The target is a ChsH2 C-terminal OB-fold domain-containing protein from Sphingomonadaceae.

Target sequence: MAPFVPVPDILSQPYWDGCRNHVITVQQCRSCGRKRHRPAAGCHWCGGQDVDWVELSGRGTLYTYTVVHRAFHPSLADEVPYVVGLVAAEEDPTVRFHTRIMECDPADVRVGMNLDVLFREETDGIVLPYWRPSAA

Starting nanobody sequence: QVQLVESGGGLVQPGGSLRLSCAASGFTLSDFYLYWVRQAPGKGPEWLSHMGLDGSDKKYTDSVKGRFTISRDNAKNTLYLQMNSLKPDDTAVYYCVAESPLFFGLGYWGQGTQVTVSS

Modelled complex:
Amino acid sequence: MAPFVPVPDILSQPYWDGCRNHVITVQQCRSCGRKRHRPAAGCHWCGGQDVDWVELSGRGTLYTYTVVHRAFHPSLADEVPYVVGLVAAEEDPTVRFHTRIMECDPADVRVGMNLDVLFREETDGIVLPYWRPSAA
Amino acid sequence: QVQLVESGGGLVQPGGSLRLSCAASGFTLSDFYLYWVRQAPGKGPEWLSHMGLDGSDKKYTDSVKGRFTISRDNAKNTLYLQMNSLKPDDTAVYYCVAESPLFFGLGYWGQGTQVTVSS
């Protein structure tokens, strides 16, 4: 079975282009001004169909998370524990991103902690955002 | 459009049951590691249960073992959490999560569904 690989489409292409340039970009509705991470043809809030693509600072706070202690497969035993989280953007806390929290001990992770984005090139030319604790 | 949507939450009396659903669109759930998380008011998030790719590797945290059951319906592309013998301490927002087995930064969270257990 071939693994899932994200394929950009016309709605999502600017997000993926942003990632390749190490920038988080999101849609902002021209009618009501609300932002959204998941691209959509129509605004969930007001029904407007015109959008701008806007760049975010790459700063956020940890909205919620979980620590994965138990490997999904025995071959993955050395990867646990790790932290999977949902990051709220500093510009708009209703805009949230799935991530793995990098560069910290899982025991130090707290709801509300400040995070900065980093980008990693994965296989197949895909660049993904990850998040790490902000430097003091 | 890619999303996960939880449903099935609500108010229930102690000892009652609820079944949470998590419907995926834009991707196939069986390609992802799947799990449930909850966050109670004033408490840290808690991992509850997970399921591997083939649906046979199910694990549960001790506080829900024997009461909650994770399952998946591939035809409906939906993950479930059957919650029995509910207690006031189960009051929380419940989230479903899908994590790519290949790209660790790729995954999806639902918006959450509220479960309230009170008399």

All structures and binding effects here are computed predictions, not measurements.

The first variant changes the binder's aspartate 57 (numbered sequentially) to phenylalanine. On this prediction, binding would be much weaker. Asp57, in CDR2, only grazes target Ala71 and Phe72, and the variant has no reliable pose, so the contacts leave the loss unexplained.

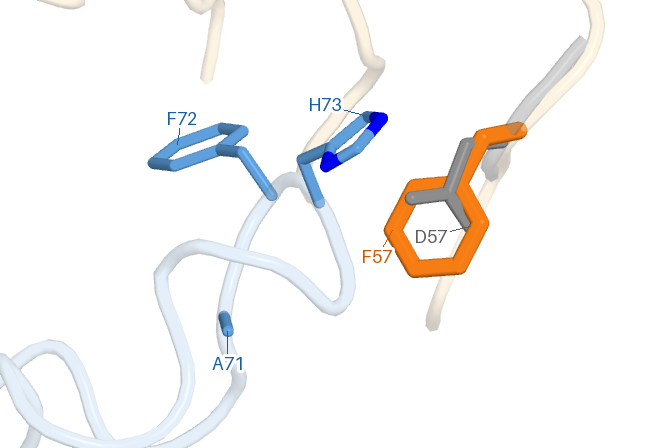
Aspartate 57 to phenylalanine, overlaid on the earlier pose, with the old side chain gray, the new one orange and target Ala71, Phe72 and His73 blue. Each close-up shows one of several predicted models, with close polar atoms joined by dashes; the description keeps to bonds found in a majority of the models.

For tyrosine 33 to arginine with aspartate 57 to serine, predicted affinity is severely compromised. Tyr33, in CDR1, rests against target Phe72 and Leu76. A charge may suit these nonpolar neighbours poorly, but no dependable complex emerges and either mutation could be responsible.

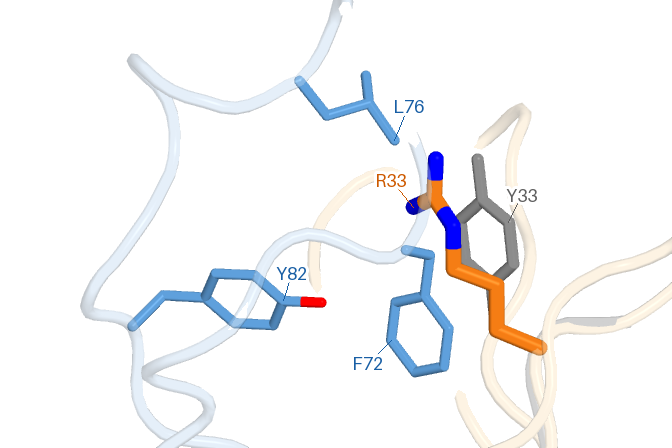
Tyrosine 33 to arginine, overlaid near target Phe72, Leu76 and Tyr82.

Computed for phenylalanine 27 to glutamate with phenylalanine 32 to valine: much weaker binding. Both CDR1 rings meet target Phe4, although Phe27 only brushes it. The variant cannot be placed reliably, perhaps because it loses this aromatic contact.

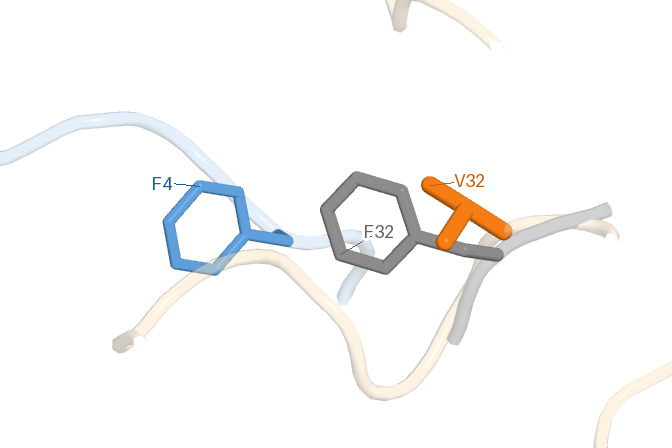
Phenylalanine 32 to valine, overlaid near target Phe4.

Changing tyrosine 33 to aspartate and proline 101 to glutamate is predicted to make binding much weaker. Pro101, in CDR3, has no lasting target contact, whereas Tyr33 gives up a packed ring for a short acid. The resulting pose is uncertain.

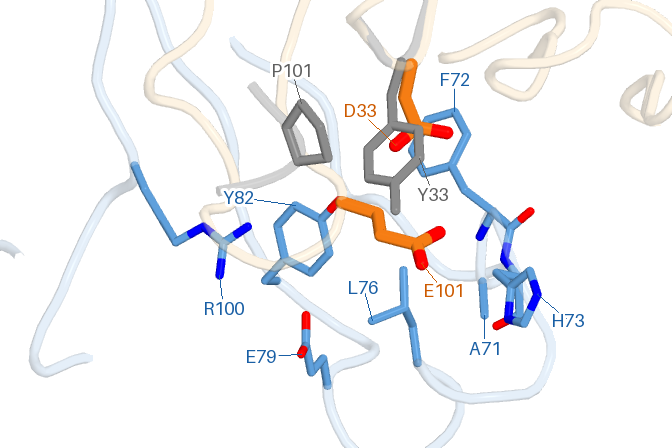
Tyrosine 33 to aspartate and proline 101 to glutamate, overlaid near target Phe72, Leu76, Glu79 and Arg100.

With histidine 50 to valine and glycine 107 to glutamine, modelled affinity is compromised. His50, in CDR2, lies against target Arg70 and Phe72, while Gly107, in CDR3, skims target His98. Valine may lack reach or glutamine may crowd the loop, but no clear pose settles this.

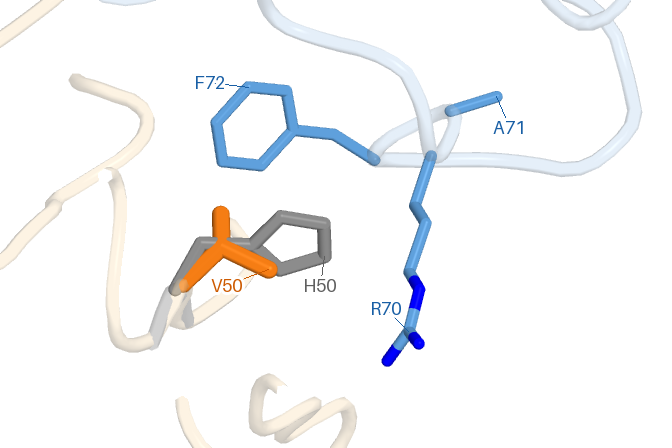
Histidine 50 to valine, overlaid near target Arg70, Ala71 and Phe72.

Computed for phenylalanine 27 to leucine with glycine 107 to serine: much weaker binding. The original residues scarcely reach target Phe4 and His98, respectively, and the variant's placement is unresolved. Such light contacts do not explain the drop.

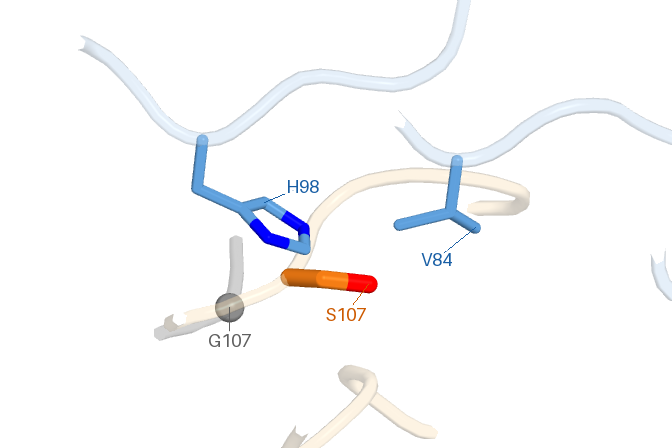
Glycine 107 to serine, overlaid near target Val84 and His98.

Tyrosine 33 to aspartate alone would, on this prediction, make binding much weaker. It leaves no credible pose even with the binder's Pro101 intact. A likely reason is the cost of stripping water from a carboxylate beside target Phe72 and Leu76.

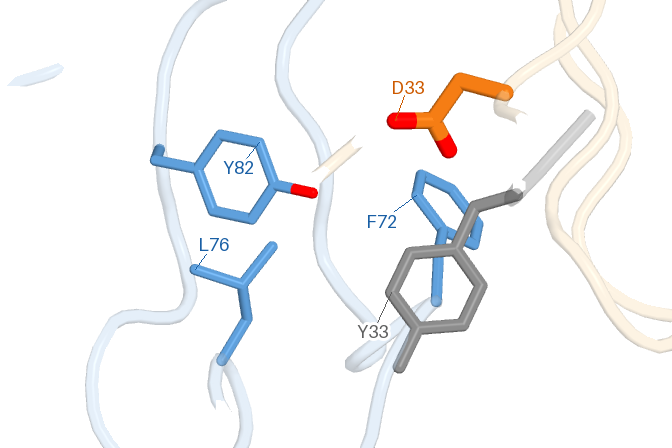
Tyrosine 33 to aspartate, with target Phe72, Leu76 and Tyr82.

For phenylalanine 32 to asparagine, expected affinity is badly compromised. No trustworthy pose results, and a small polar amide probably cannot replace the ring's contact with target Phe4.

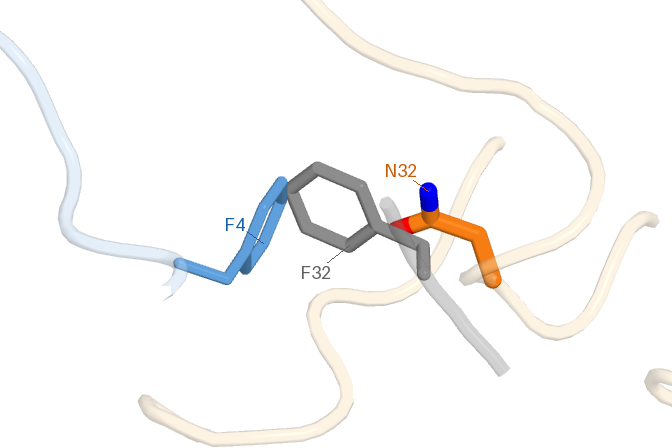
Phenylalanine 32 to asparagine, with target Phe4.

Computed for aspartate 57 to isoleucine with glycine 105 to asparagine: weaker binding. The backbone of Gly105, in CDR3, hydrogen-bonds to target Tyr130. A side chain could disturb that geometry, but the pose is uncertain and the mutations cannot be separated. The starting sequence remains the working design.

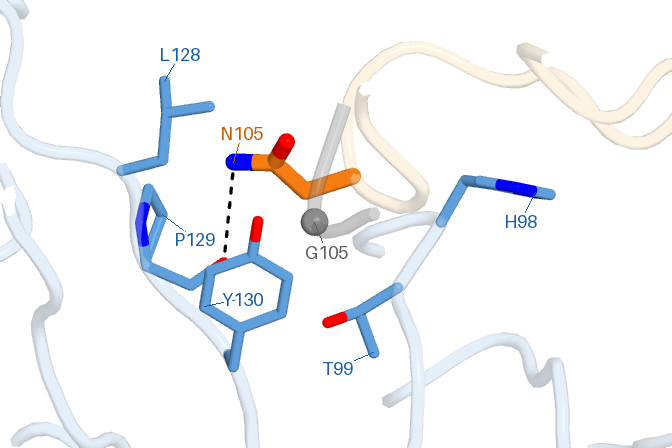
Glycine 105 to asparagine, with target His98, Leu128 and Tyr130.

Phenylalanine 104 to alanine is predicted to make binding stronger. The CDR3 ring lies against charged target residues Glu79 and Arg100, while alanine meets target Leu76 and Tyr82, plausibly better company for a nonpolar group. The binder's Tyr33 trades target Leu76 for His73, and contacts from Gln1 and Tyr35 to target Ala40 and Thr66 lapse. This variant becomes the working design.

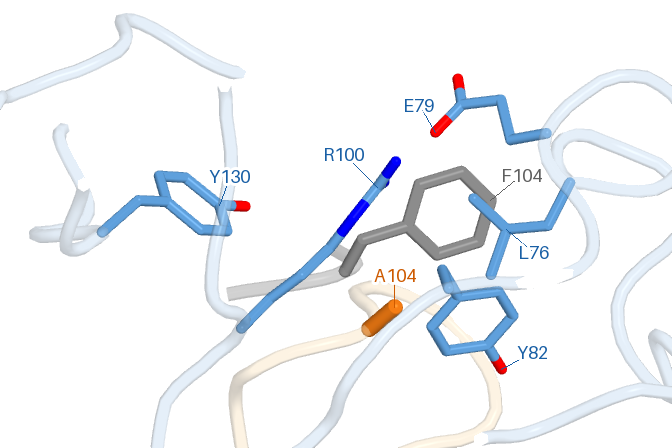
Phenylalanine 104 to alanine, with target Leu76, Glu79, Tyr82 and Arg100.

With tyrosine 108 to histidine, predicted affinity is compromised. This CDR3 position keeps its backbone hydrogen bond to target His98 but stops packing against target Arg38, suggesting that the larger ring better covers arginine. Elsewhere, the binder gains contact with target Arg100 but loses contact with Pro3 and a hydrogen bond to Gly85.

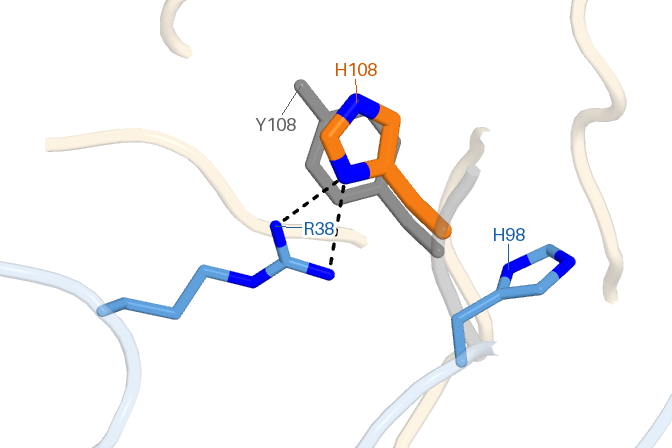
Tyrosine 108 to histidine, with target Arg38 and His98.

Computed for alanine 98 to aspartate with phenylalanine 103 to methionine: much weaker binding. In CDR3, Ala98 just reaches target His98, and Phe103 leans on target Glu122 and Leu128. Charge at the loop's base may be disruptive, though without a reliable pose or separate variants this is conjecture.

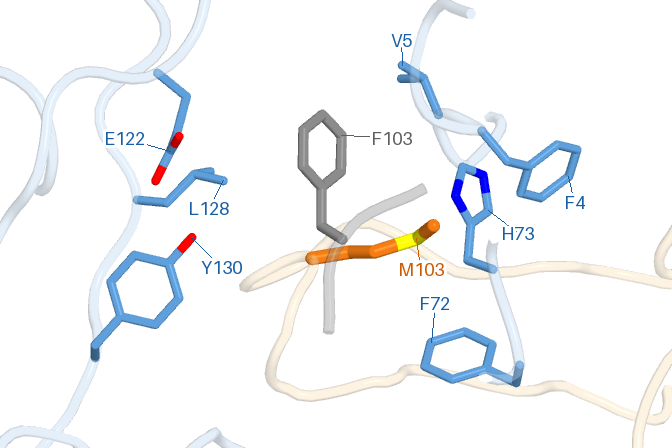
Phenylalanine 103 to methionine, with target Val5, Glu122 and Leu128.

Tyrosine 33 to phenylalanine with phenylalanine 103 to valine would leave predicted binding about the same. Phe33 still packs against target Phe72 but loses the hydrogen bond to its backbone and the contact with target His73. Val103 hardly reaches target Glu122 and Leu128. New contacts elsewhere, including Ala104 against target Arg100, may compensate. Neither mutation is kept.

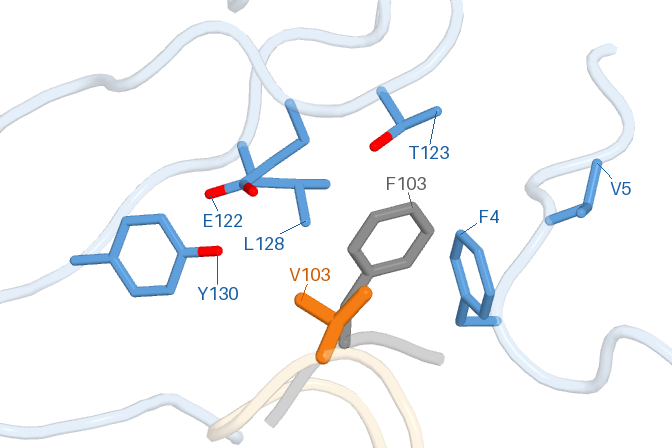
Phenylalanine 103 to valine, with target Glu122, Leu128 and Tyr130.

For glutamate 99 to tryptophan, modelled affinity is severely compromised. Glu99, in CDR3, both packs against and hydrogen-bonds to target Tyr82. A bulky indole probably cannot reproduce that arrangement, and no convincing pose appears.

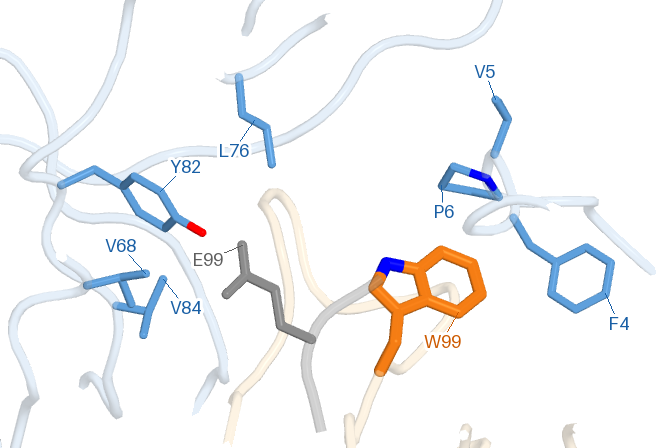
Glutamate 99 to tryptophan, with target Val68, Tyr82 and Val84.

Computed for tyrosine 33 to methionine with tyrosine 35 to phenylalanine: tighter binding. These CDR1 positions retain their packing against target Phe72 and Val68, respectively, suggesting that nonpolar surface matters more than the hydroxyls. The binder's Glu99 gains contact with target Val84 and a hydrogen bond to His98, while framework Trp109 loses its hydrogen bonds to target Gly85 and His98. Both mutations enter the working design, with neither credited alone.

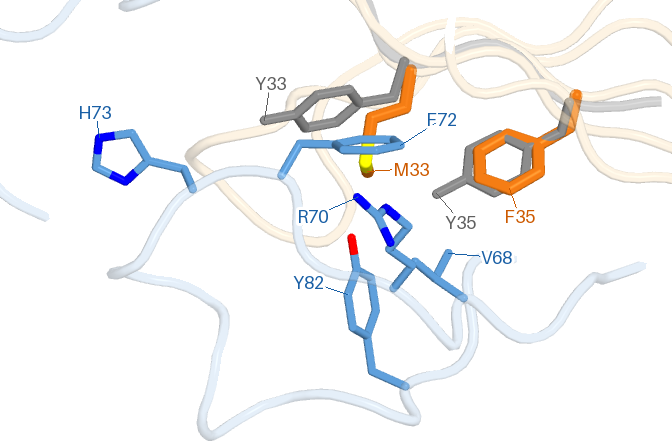
Tyrosine 33 to methionine and tyrosine 35 to phenylalanine, with target Val68, Phe72 and His73.

Glycine 52 to phenylalanine with aspartate 57 to methionine would, by prediction, make binding much weaker. In the working design, Asp57 forms a salt bridge with target Arg70, whereas Met57 finds no steady partner. The pose shifts, Phe52 merely grazes target Thr66, and Met33 leaves target Phe72. Lost charge pairing and added CDR2 bulk may both contribute.

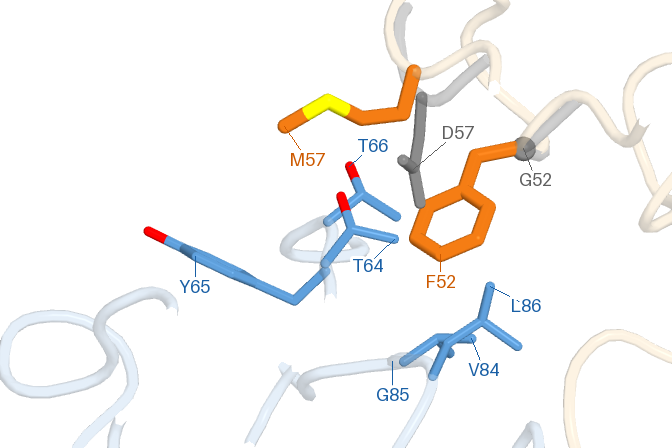
Glycine 52 to phenylalanine and aspartate 57 to methionine, with the old binder overlaid on the new pose near target Thr64, Tyr65 and Thr66.

With leucine 102 to histidine and phenylalanine 103 to lysine, predicted affinity is improved. Lys103 loses target Val5 but keeps Leu128 and forms a salt bridge with Glu122, as befits a long chain with a charged tip. His102 retains target His73 and exchanges Pro3 and a backbone bond to Ser75 for Ala2 and Phe4. The binder's Asp31 and Phe32 also gain contacts at the target's N-terminus. Either mutation may drive the gain, and both are kept.

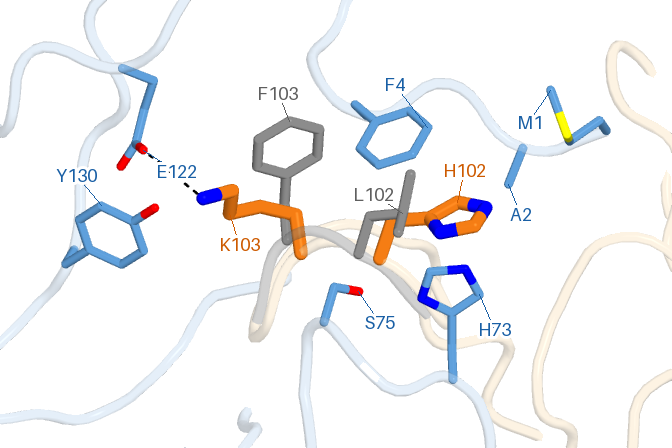
Leucine 102 to histidine and phenylalanine 103 to lysine, with target Ala2, Phe4, His73 and Glu122.

The best design overall carries Met33, Phe35, His102, Lys103 and Ala104, and is predicted to bind much more strongly than the start, with a confidently modelled interface.

Final sequence: QVQLVESGGGLVQPGGSLRLSCAASGFTLSDFMLFWVRQAPGKGPEWLSHMGLDGSDKKYTDSVKGRFTISRDNAKNTLYLQMNSLKPDDTAVYYCVAESPHKAGLGYWGQGTQVTVSS

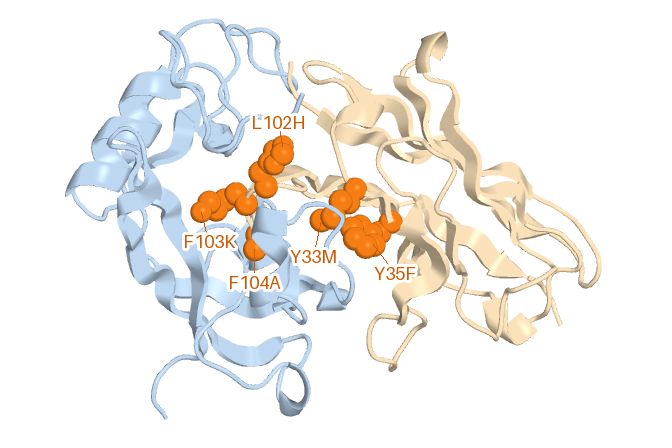
The final complex, with the target pale blue, the binder pale orange and side chains that differ from the start as orange spheres.

Against this target, the predictions favor uncharged, largely nonpolar side chains at binder positions 33 and 35, facing target Phe72 and Val68. In CDR3, they favor a small residue at 104 beside target Tyr82, and His102 together with Lys103, which reach the target's N-terminus and Glu122.

They also favor keeping Phe32 near the target's N-terminus, Asp57 by target Arg70, Glu99 by target Tyr82 and Tyr108 against target Arg38. Framework Trp109 packs broadly against the target's strands, although no variant tests it.

They disfavor charge at binder position 33, a small polar residue at 32 and a bulky ring at 99. Replacing the binder's His50, Ala98 or glycines 52, 105 and 107 also looks risky, though that evidence comes only from paired mutations.